# Recognizing a glutamine-bearing strand on a tRNA methyltransferase

A glutamine on a β-strand marks the binding site on tRNA1(Val) (adenine(37)-N6)-methyltransferase from Shewanella putrefaciens. Both its backbone and its side-chain amide can offer hydrogen bonds to a partner, here a 65-residue minibinder. All structures and binding effects described below are computed, not measured.

Target sequence: MAFTFKQFHIDDLNCGMAVSTDAVVLGAWAPLTNAKQILDIGAGSGILGLMAAQRSQANITCIELDNTAAIACQHNIAQSPWASRIRLVQGSIQQLSQAEEYQGYFDHIICNPPYFEHGPQAQLSQRAMARHTDQLSFNELLAAIEQCLSPNGLASLILPIQSLHNFNHLLSQSRLEWVERVDIKSVEGKRANRVLCLLTTQTHRTVEPKVSELTLRDTSGQYSQAMVHLTQDFYLKL

Starting binder: REVSESQLSKNERETMEALVKTYAPDSEIEKIELDASNPTGNLVTLYVFTEDGQVLSQEMFSEPR

This is the structural model for those sequences.
Amino acid sequence: MAFTFKQFHIDDLNCGMAVSTDAVVLGAWAPLTNAKQILDIGAGSGILGLMAAQRSQANITCIELDNTAAIACQHNIAQSPWASRIRLVQGSIQQLSQAEEYQGYFDHIICNPPYFEHGPQAQLSQRAMARHTDQLSFNELLAAIEQCLSPNGLASLILPIQSLHNFNHLLSQSRLEWVERVDIKSVEGKRANRVLCLLTTQTHRTVEPKVSELTLRDTSGQYSQAMVHLTQDFYLKL
Amino acid sequence: REVSESQLSKNERETMEALVKTYAPDSEIEKIELDASNPTGNLVTLYVFTEDGQVLSQEMFSEPR
């Protein structure tokens, strides 16, 4: 499958990595203005790294564990205008976070954590195999962010709202804290189903995080004005 | 450093196979190299050279040999 944006193209090389609205919203939203070193965790096709390169002058590191996804990511980087600033490394976030060269290295970390939605039968199989890793996956993700994030660095995530309670529990055991929360409603008038998360290192101040909403579509099915403004530099047709 | 296929980790072998399947499915492998890019030797570039002259590569974290 392929998806063309205004300045770059995503080809999944037939490995089933469709471009998601969650990735586009996250990649367009993350506050990257002053970032110099950006990490894309679980890069998949490389969409977040490519969006980060378009929106910044930073060097981008993409880390992707799956070999087929990593090959597609490298292909998309090579076809992009920003190949010289984007580096793909195949491997786990744990391997990267343990490497001395990446301690405190990134000004911004972006992650669209993989697959929390599955059918009942697939969830049971995945849950049995990943039960140890799903809980440790959030722990491991937060620990890696803590290790790799530079002083005053920021991390941008998108999560299903149903994951938020567990995420907040694990976050409270970390050195990370909320800076901003954006509740995403897919359609005007519906309940939020996703959350954008901006995190930083705990400051020991009692500062309330900024909280807001983003509605993606109006009741007629058209993109909202906010969604158009957010994504207009990326989507060809709005 | 040139290596034989039997010297590759499982992950390195699967990556080699995916590279060939993606870019050179009809080509024979001439040689394989692993070049370390960090002091601990666990960040490597896997190179696959095909007999028809293609060079395929992937930077990856890998296990020590």
């Amino acid at each position: 499958m392929a998806f063309t944006f205004k300045q770059f193209h995503i080809d999944d090389l037939n490995c089933g990595m469709a471009v998601s609205t969650d990735a586009v919203v996250l990649g367009a939203w993350a506050p990257l203005t002053n970032a110099k070193q950006i990490l894309d965790i679980g890069a998949g096709s490389g969409i977040l790294g490519l969006m980060a390169a378009q929106r910044s002058q930073a060097n981008i590191t993409c880390i992707e564990l799956d070999n087929t996804a990593a090959i597609a990511c490298q292909h998309n980087i090579a076809q992009s205008p920003w190949a010289s600033r984007i580096r793909l490394v195949q491997g786990s976030i744990q391997q990267l976070s343990q490497a001395e060269e990446y301690q405190g290295y990134f000004d911004h970390i972006i992650c669209n954590p993989p697959y929390f939605e599955h059918g009942p039968q697939a969830q049971l199989s995945q849950r049995a195999m990943a039960r140890h890793t799903d809980q440790l996956s959030f722990n491991e993700l937060l620990a890696a962010i803590e290790q790799c994030l530079s002083p005053n660095g920021l991390a941008s995530l998108i999560l299903p709202i149903q994951s938020l309670h567990n995420f907040n529990h694990l976050l409270s055991q970390s050195r990370l804290e909320w800076v901003e929360r954006v509740d995403i409603k897919s359609v005007e008038g519906k309940r939020a189903n996703r959350v954008l998360c901006l995190l930083t290192t705990q400051t020991h101040r009692t500062v309330e995080p900024k909280v807001s909403e983003l509605t993606l579509r109006d009741t007629s099915g058209q993109y909202s004005q906010a969604m158009v403004h957010l994504t207009q530099d990326f989507y060809l047709k709005l | 450093r040139e290596v034989s296929e039997s010297q590759l980790s499982k992950n390195e072998r699967e990556t080699m196979e995916a590279l060939v399947k993606t870019y050179a499915p009809d080509s024979e492998i001439e040689k394989i190299e692993l070049d370390a890019s960090n002091p601990t030797g666990n960040l490597v570039t896997l190179y696959v050279f095909t007999e028809d002259g293609q060079v395929l590569s992937q930077e990856m974290f890998s296990e020590p040999r």

Initially, Glu59 and Phe61 in the binder's third strand form backbone hydrogen bonds with that glutamine, target Gln90. Binder Glu59 also makes a salt bridge with target Arg87, while Leu19, Thr22 and Tyr23 of the binder's helix rest against target Ile71.

## Round 1

Change: Thr15Leu, Tyr23Leu, Gln58Trp and Met60Thr. Predicted effect on the binder's hold on the target: far looser.

Beforehand, binder Thr15 hydrogen-bonds to target Gln90, binder Gln58 and Met60 lie against it, and binder Tyr23 meets target Ile71. The variant cannot be placed reliably. Losing a hydroxyl and reshaping the packing around the glutamine may both contribute. The starting design remains the running best.

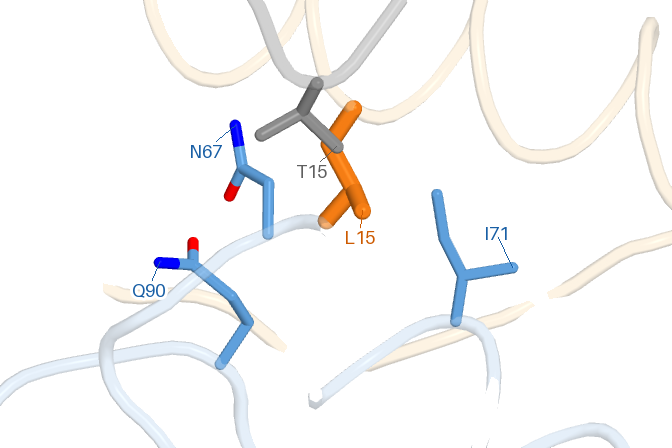
Thr15Leu near target Asn67, Ile71 and Gln90, with the old side chain gray, the new one orange and target residues blue. Dashes in these pictures mark polar contacts in a single prediction; some don't hold up in repeat predictions, and the text doesn't count them.

## Round 2

For the binder carrying Glu5Ile, Glu17Arg, Gln58Ala and Ser62Pro, predicted association is strongly disfavored relative to the running best.

Binder Glu5 and Glu17 have no persistent contacts to lose, whereas Gln58 leans on target Gln90 and Ser62 grazes target Gln95. No dependable binding mode emerges after mutation. Alanine removes packing surface, and proline might distort the end of the pairing strand. The mutations are dropped.

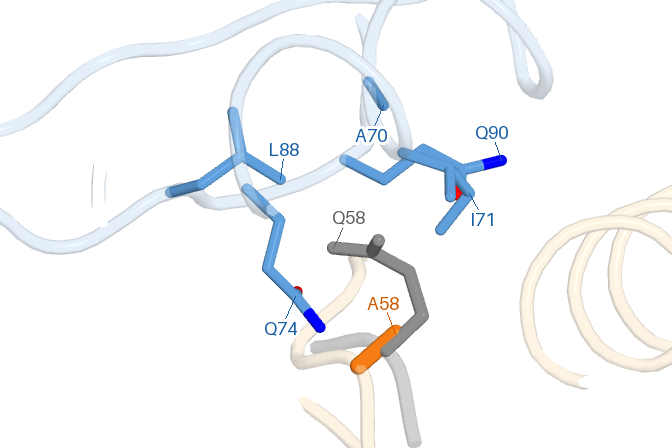
Gln58Ala beside target Ala70, Ile71, Gln74, Leu88 and Gln90.

## Round 3

What the Ile29Val, Ser37Ala, Asn42Ser and Phe61Met variant does to predicted binding is improve it.

In the binder's loops, Ala37 gains a backbone hydrogen bond to target Arg87, Ser42 gains a hydrogen bond to target Glu101, and Val29 stays out of contact. Binder Met61 keeps the backbone pairing and occupies phenylalanine's patch of target Ile63, Val89, Gly91, Gln95 and Leu96, giving up Ala99.

Elsewhere, binder Thr40 engages target Glu101, and binder Asn11 replaces Thr15 in bonding to target Gln90. Hydroxyls gathering around the carboxylate plausibly help, although no mutation is tested alone. All four carry forward.

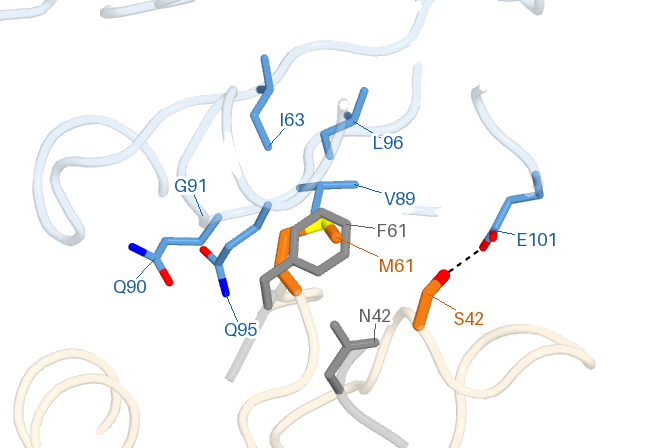
Phe61Met and Asn42Ser with target Ile63, Val89, Gln90, Leu96 and Glu101.

## Round 4

So, the Thr40Asn, Leu43Asp, Met60Lys and Met61Val variant versus the running best: the variant is predicted to bind far more weakly.

The original side chains contact target Glu101, Val89, Gln90 and the Ile63 patch, respectively; where their replacements sit is uncertain. Aspartate would bring charge against a nonpolar valine, and the short Val61 may underfill the patch. None is kept.

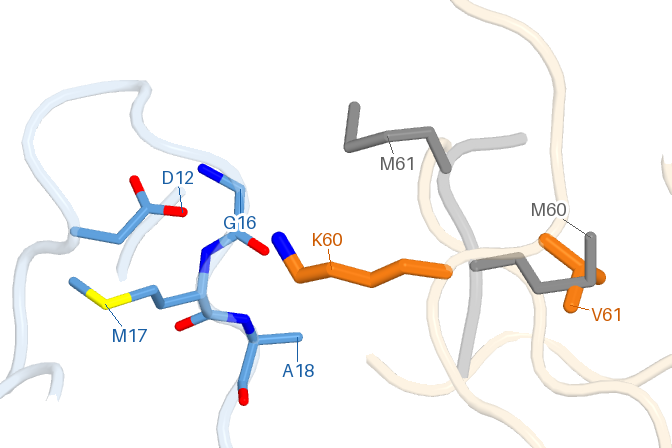
Met61Val and Met60Lys, with the old binder overlaid on the new pose near target Asp12, Gly16, Met17 and Ala18.

## Round 5

Change: Leu43Ile. Effect on the modelled hold: tighter.

In the binder's second strand, isoleucine retains leucine's contact with target Val89 and also reaches Tyr102. Binder Thr15 takes over from Asn11 at target Gln90, and binder Glu59 loses packing against target Arg87 while keeping the salt bridge. The gain belongs to this mutation, probably because β-branching suits a strand and fits this surface better. Ile43 joins the running best.

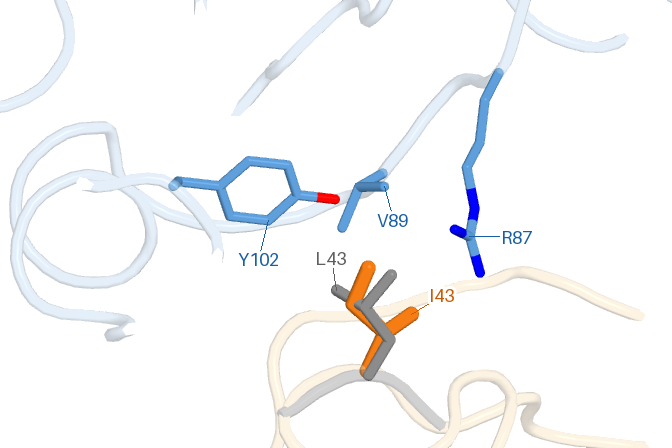
Leu43Ile beside target Arg87, Val89 and Tyr102.

## Round 6

With Leu19Ser, Ala37Tyr, Ile43Trp and Glu59Phe, computed association is heavily disfavored relative to the running best.

Every replaced residue has a target partner: Leu19 has Ile71, Ile43 has Val89 and Tyr102, and Ala37 and Glu59 share Arg87. The new complex is too uncertain to interpret, but phenylalanine cannot preserve a salt bridge, and the added rings may crowd the interface. The set is discarded.

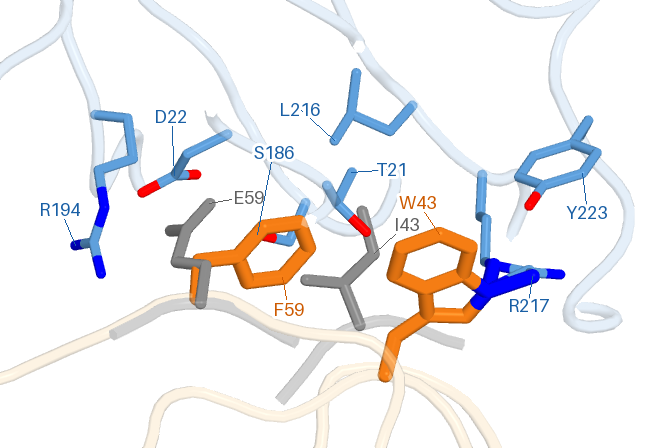
Glu59Phe and Ile43Trp, with the old binder overlaid on the new pose near target Thr21, Asp22, Arg194 and Tyr223.

## Round 7

What Met16Arg, Ser42Thr, Gln58Leu and Met61Phe together do to predicted binding is essentially nothing.

Binder position 16 stays off the interface, and Thr42 preserves the bond to target Glu101. Leu58 settles against target Ala70, Ile71, Gln74, Leu88 and Gln90, which glutamine only skims, while Phe61 trades target Gly91 for Tyr102. Gains may be offset by losses, such as binder Thr40's packing against target Glu101. The running best stands.

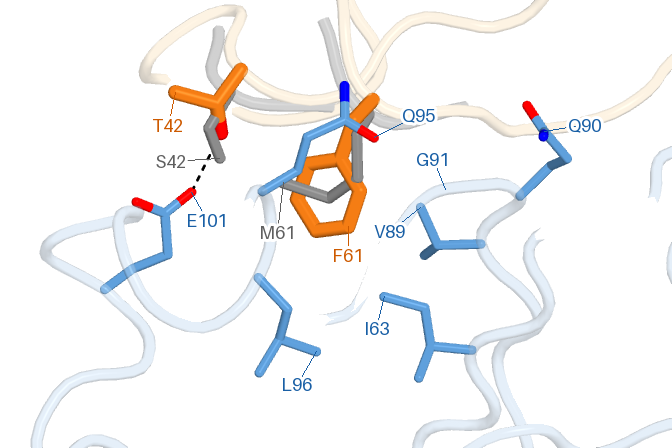
Met61Phe and Ser42Thr with target Ile63, Val89, Gln90, Leu96 and Glu101.

## Round 8

So, Thr22Leu, Thr40Tyr and Met60His versus the running best: the variant is expected to bind much more weakly.

Binder His60 adds a hydrogen bond to target Gln90, but Tyr40 touches target Glu101 without threonine's hydrogen bond. In the helix, Leu22 merely brushes target Leu13 and Ile71, and binder Tyr23 loses its packing against Ile71. These losses apparently outweigh the new bond, and the variant is set aside.

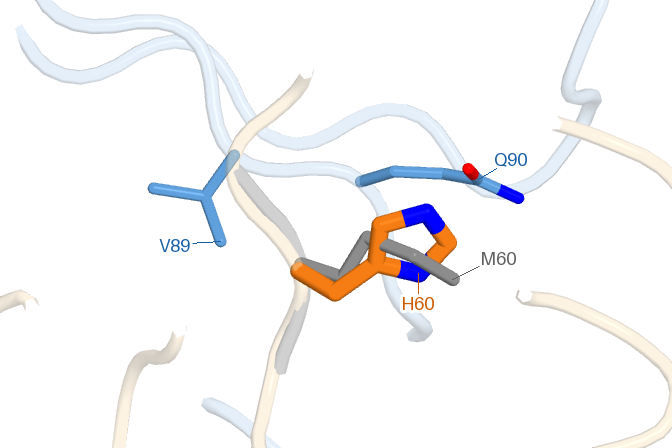
Met60His beside target Val89 and Gln90.

## Round 9

Change: Thr40Asn, Ser42Asn, Ile43Leu and Met61Phe. Predicted effect on the hold: much looser.

Binder Asn40 still hydrogen-bonds to target Glu101, but Asn42 does not. Leu43 makes only glancing contact with target Val89 and Tyr102, Phe61 loses target Gly91, and binder Ala37 loses its bond to target Arg87. Reversing round 5 probably accounts for part of the decline. Nothing carries forward.

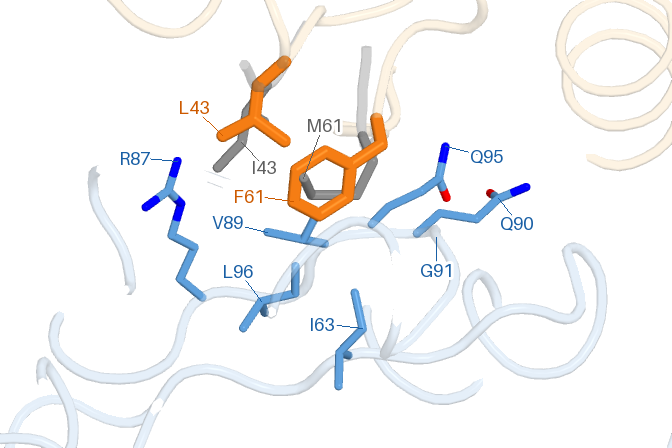
Met61Phe and Ile43Leu with target Ile63, Arg87, Val89 and Leu96.

## Round 10

For the binder carrying Ala36Pro, Val48Ile and Glu51Lys, predicted association is slightly favored over the running best.

These positions, in the first strand, second strand and a loop, make no lasting target contact before or after. The contacts therefore leave the small gain unexplained. All three mutations are retained.

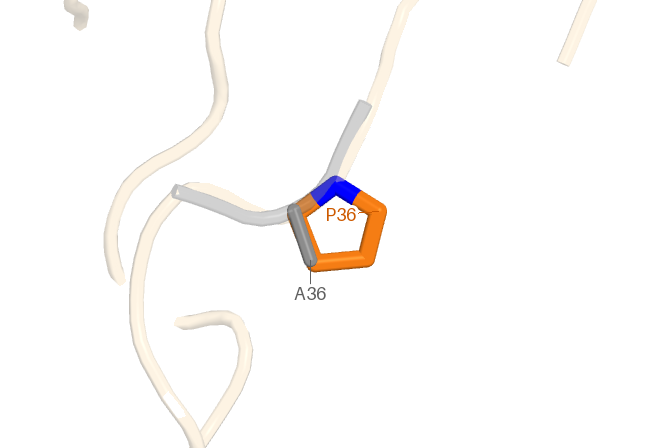
Ala36Pro, with no target residue near enough to draw.

## Round 11

What Gln58Leu does to modelled binding, relative to the running best, is improve it.

Leucine turns light contact into firm packing against target Ala70, Ile71, Gln74, Leu88 and Gln90. Neighboring binder Ser57 gains a backbone hydrogen bond to target Gln74, although binder Thr15 releases target Gln90. A nonpolar side chain appears to suit this junction of helix and strand, a benefit perhaps masked by the other mutations in round 7. Leu58 is kept.

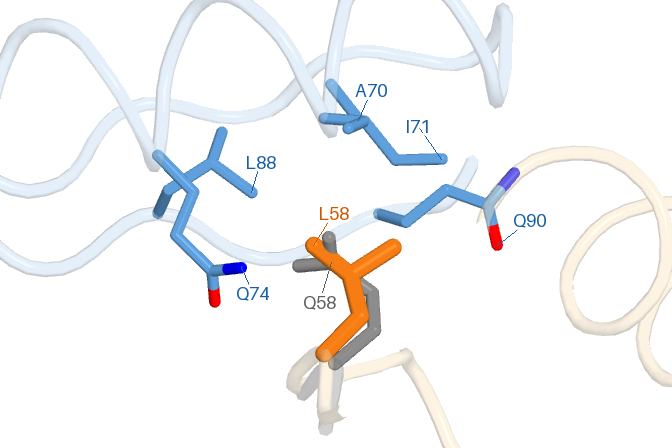
Gln58Leu among target Ala70, Ile71, Gln74, Leu88 and Gln90.

## Round 12

So, Asn11Tyr, Glu14Leu, Leu58Gln and Met61Thr versus the running best: predicted binding is far weaker.

In the running best, Asn11 again hydrogen-bonds to target Gln90, Glu14 skims target Asn67, and Leu58 and Met61 cover their largely nonpolar patches. The variant finds no trustworthy placement, plausibly because both strand anchors become polar. It is not retained.

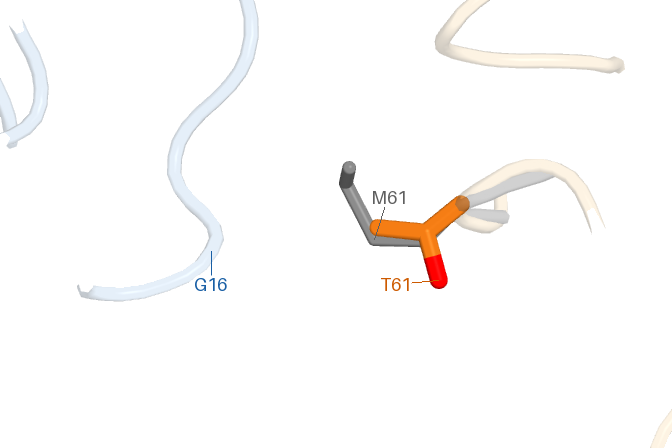
Met61Thr, with the old binder overlaid on the new pose near target Gly16.

## Round 13

Change: Ala37Ser, Met61Phe and Ser62Lys. Effect on the computed hold: slightly looser.

Binder Phe61 adds target Tyr102 to methionine's contacts, while Lys62, like serine, hardly reaches target Gln95. Ser37 loses the backbone bond to target Arg87. Binder Asn38 and Thr40 let go of target Glu101, though Ser42 gains a backbone bond to it. The loop's losses may just exceed the gains. The running best is unchanged.

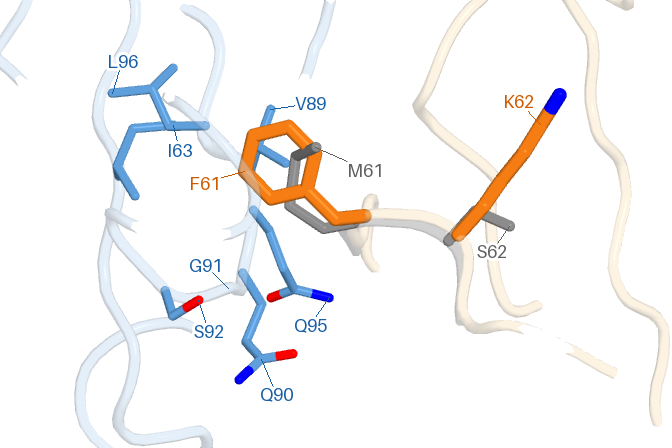
Met61Phe and Ser62Lys with target Ile63, Val89, Ser92, Gln95 and Leu96.

## Round 14

For the binder carrying Thr15Tyr, Ser42Met and Leu58Gln, predicted association is strongly disfavored.

Binder Tyr15 extends threonine's contact with target Asn67 to Ala70, Ile71 and Gln90. However, Met42 exchanges the hydrogen bond to target Glu101 for contact with Ala99, and Gln58 packs only against target Gln74. Binder Asn11 and Ser57 also lose their hydrogen bonds. The ring's broader reach seems unable to compensate, and the mutations are dropped.

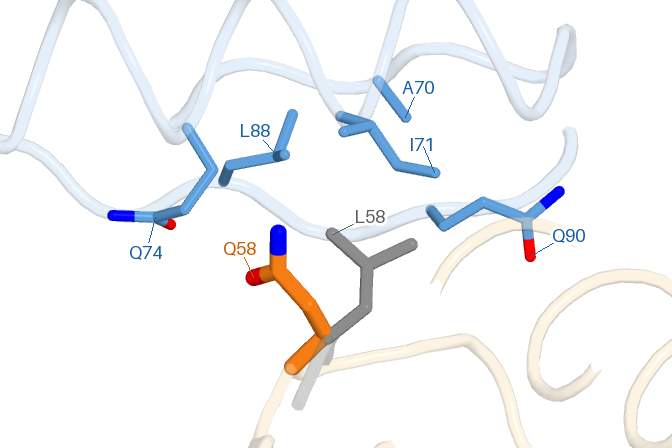
Leu58Gln among target Ala70, Ile71, Gln74, Leu88 and Gln90.

## What the target wants from a binder

The best design comes from round 11 and is predicted, with a confidently modelled interface, to bind far better than the start. It carries Ile29Val, Ala36Pro, Ser37Ala, Asn42Ser, Leu43Ile, Val48Ile, Glu51Lys, Gln58Leu and Phe61Met.

Final binder: REVSESQLSKNERETMEALVKTYAPDSEVEKIELDPANPTGSIVTLYIFTKDGQVLSLEMMSEPR

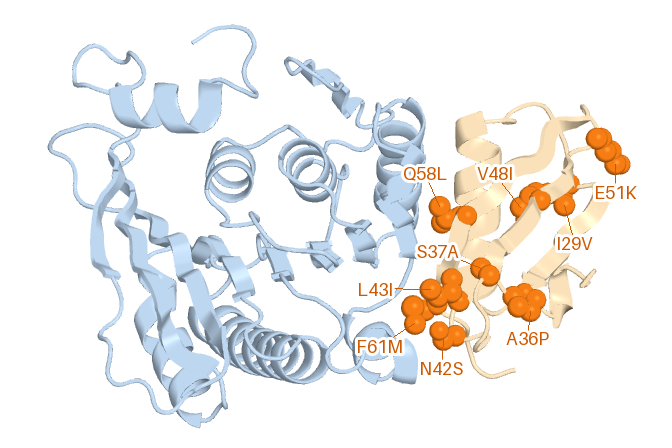
The final complex, with the target pale blue, the binder pale orange and side chains that differ from the start as orange spheres.

The predictions favor a binder strand paired with target Gln90 through positions 59 and 61, flanked by nonpolar side chains. The clearest preferences, each tested alone, are binder Ile43 against target Val89 and Tyr102, and binder Leu58 between the target's helix and strand. Methionine suits position 61, though its advantage over phenylalanine is never isolated.

Around this core, the favored designs keep binder Glu59 and Ala37 at target Arg87, small hydrogen-bond donors at 38, 40 and 42 facing target Glu101, and binder Leu19, Thr22 and Tyr23 against target Ile71. On the less certain evidence of combined mutations, the predictions argue against polar residues at 43, 58 and 61, bulky replacements in the loop facing Glu101, and loss of the salt bridge.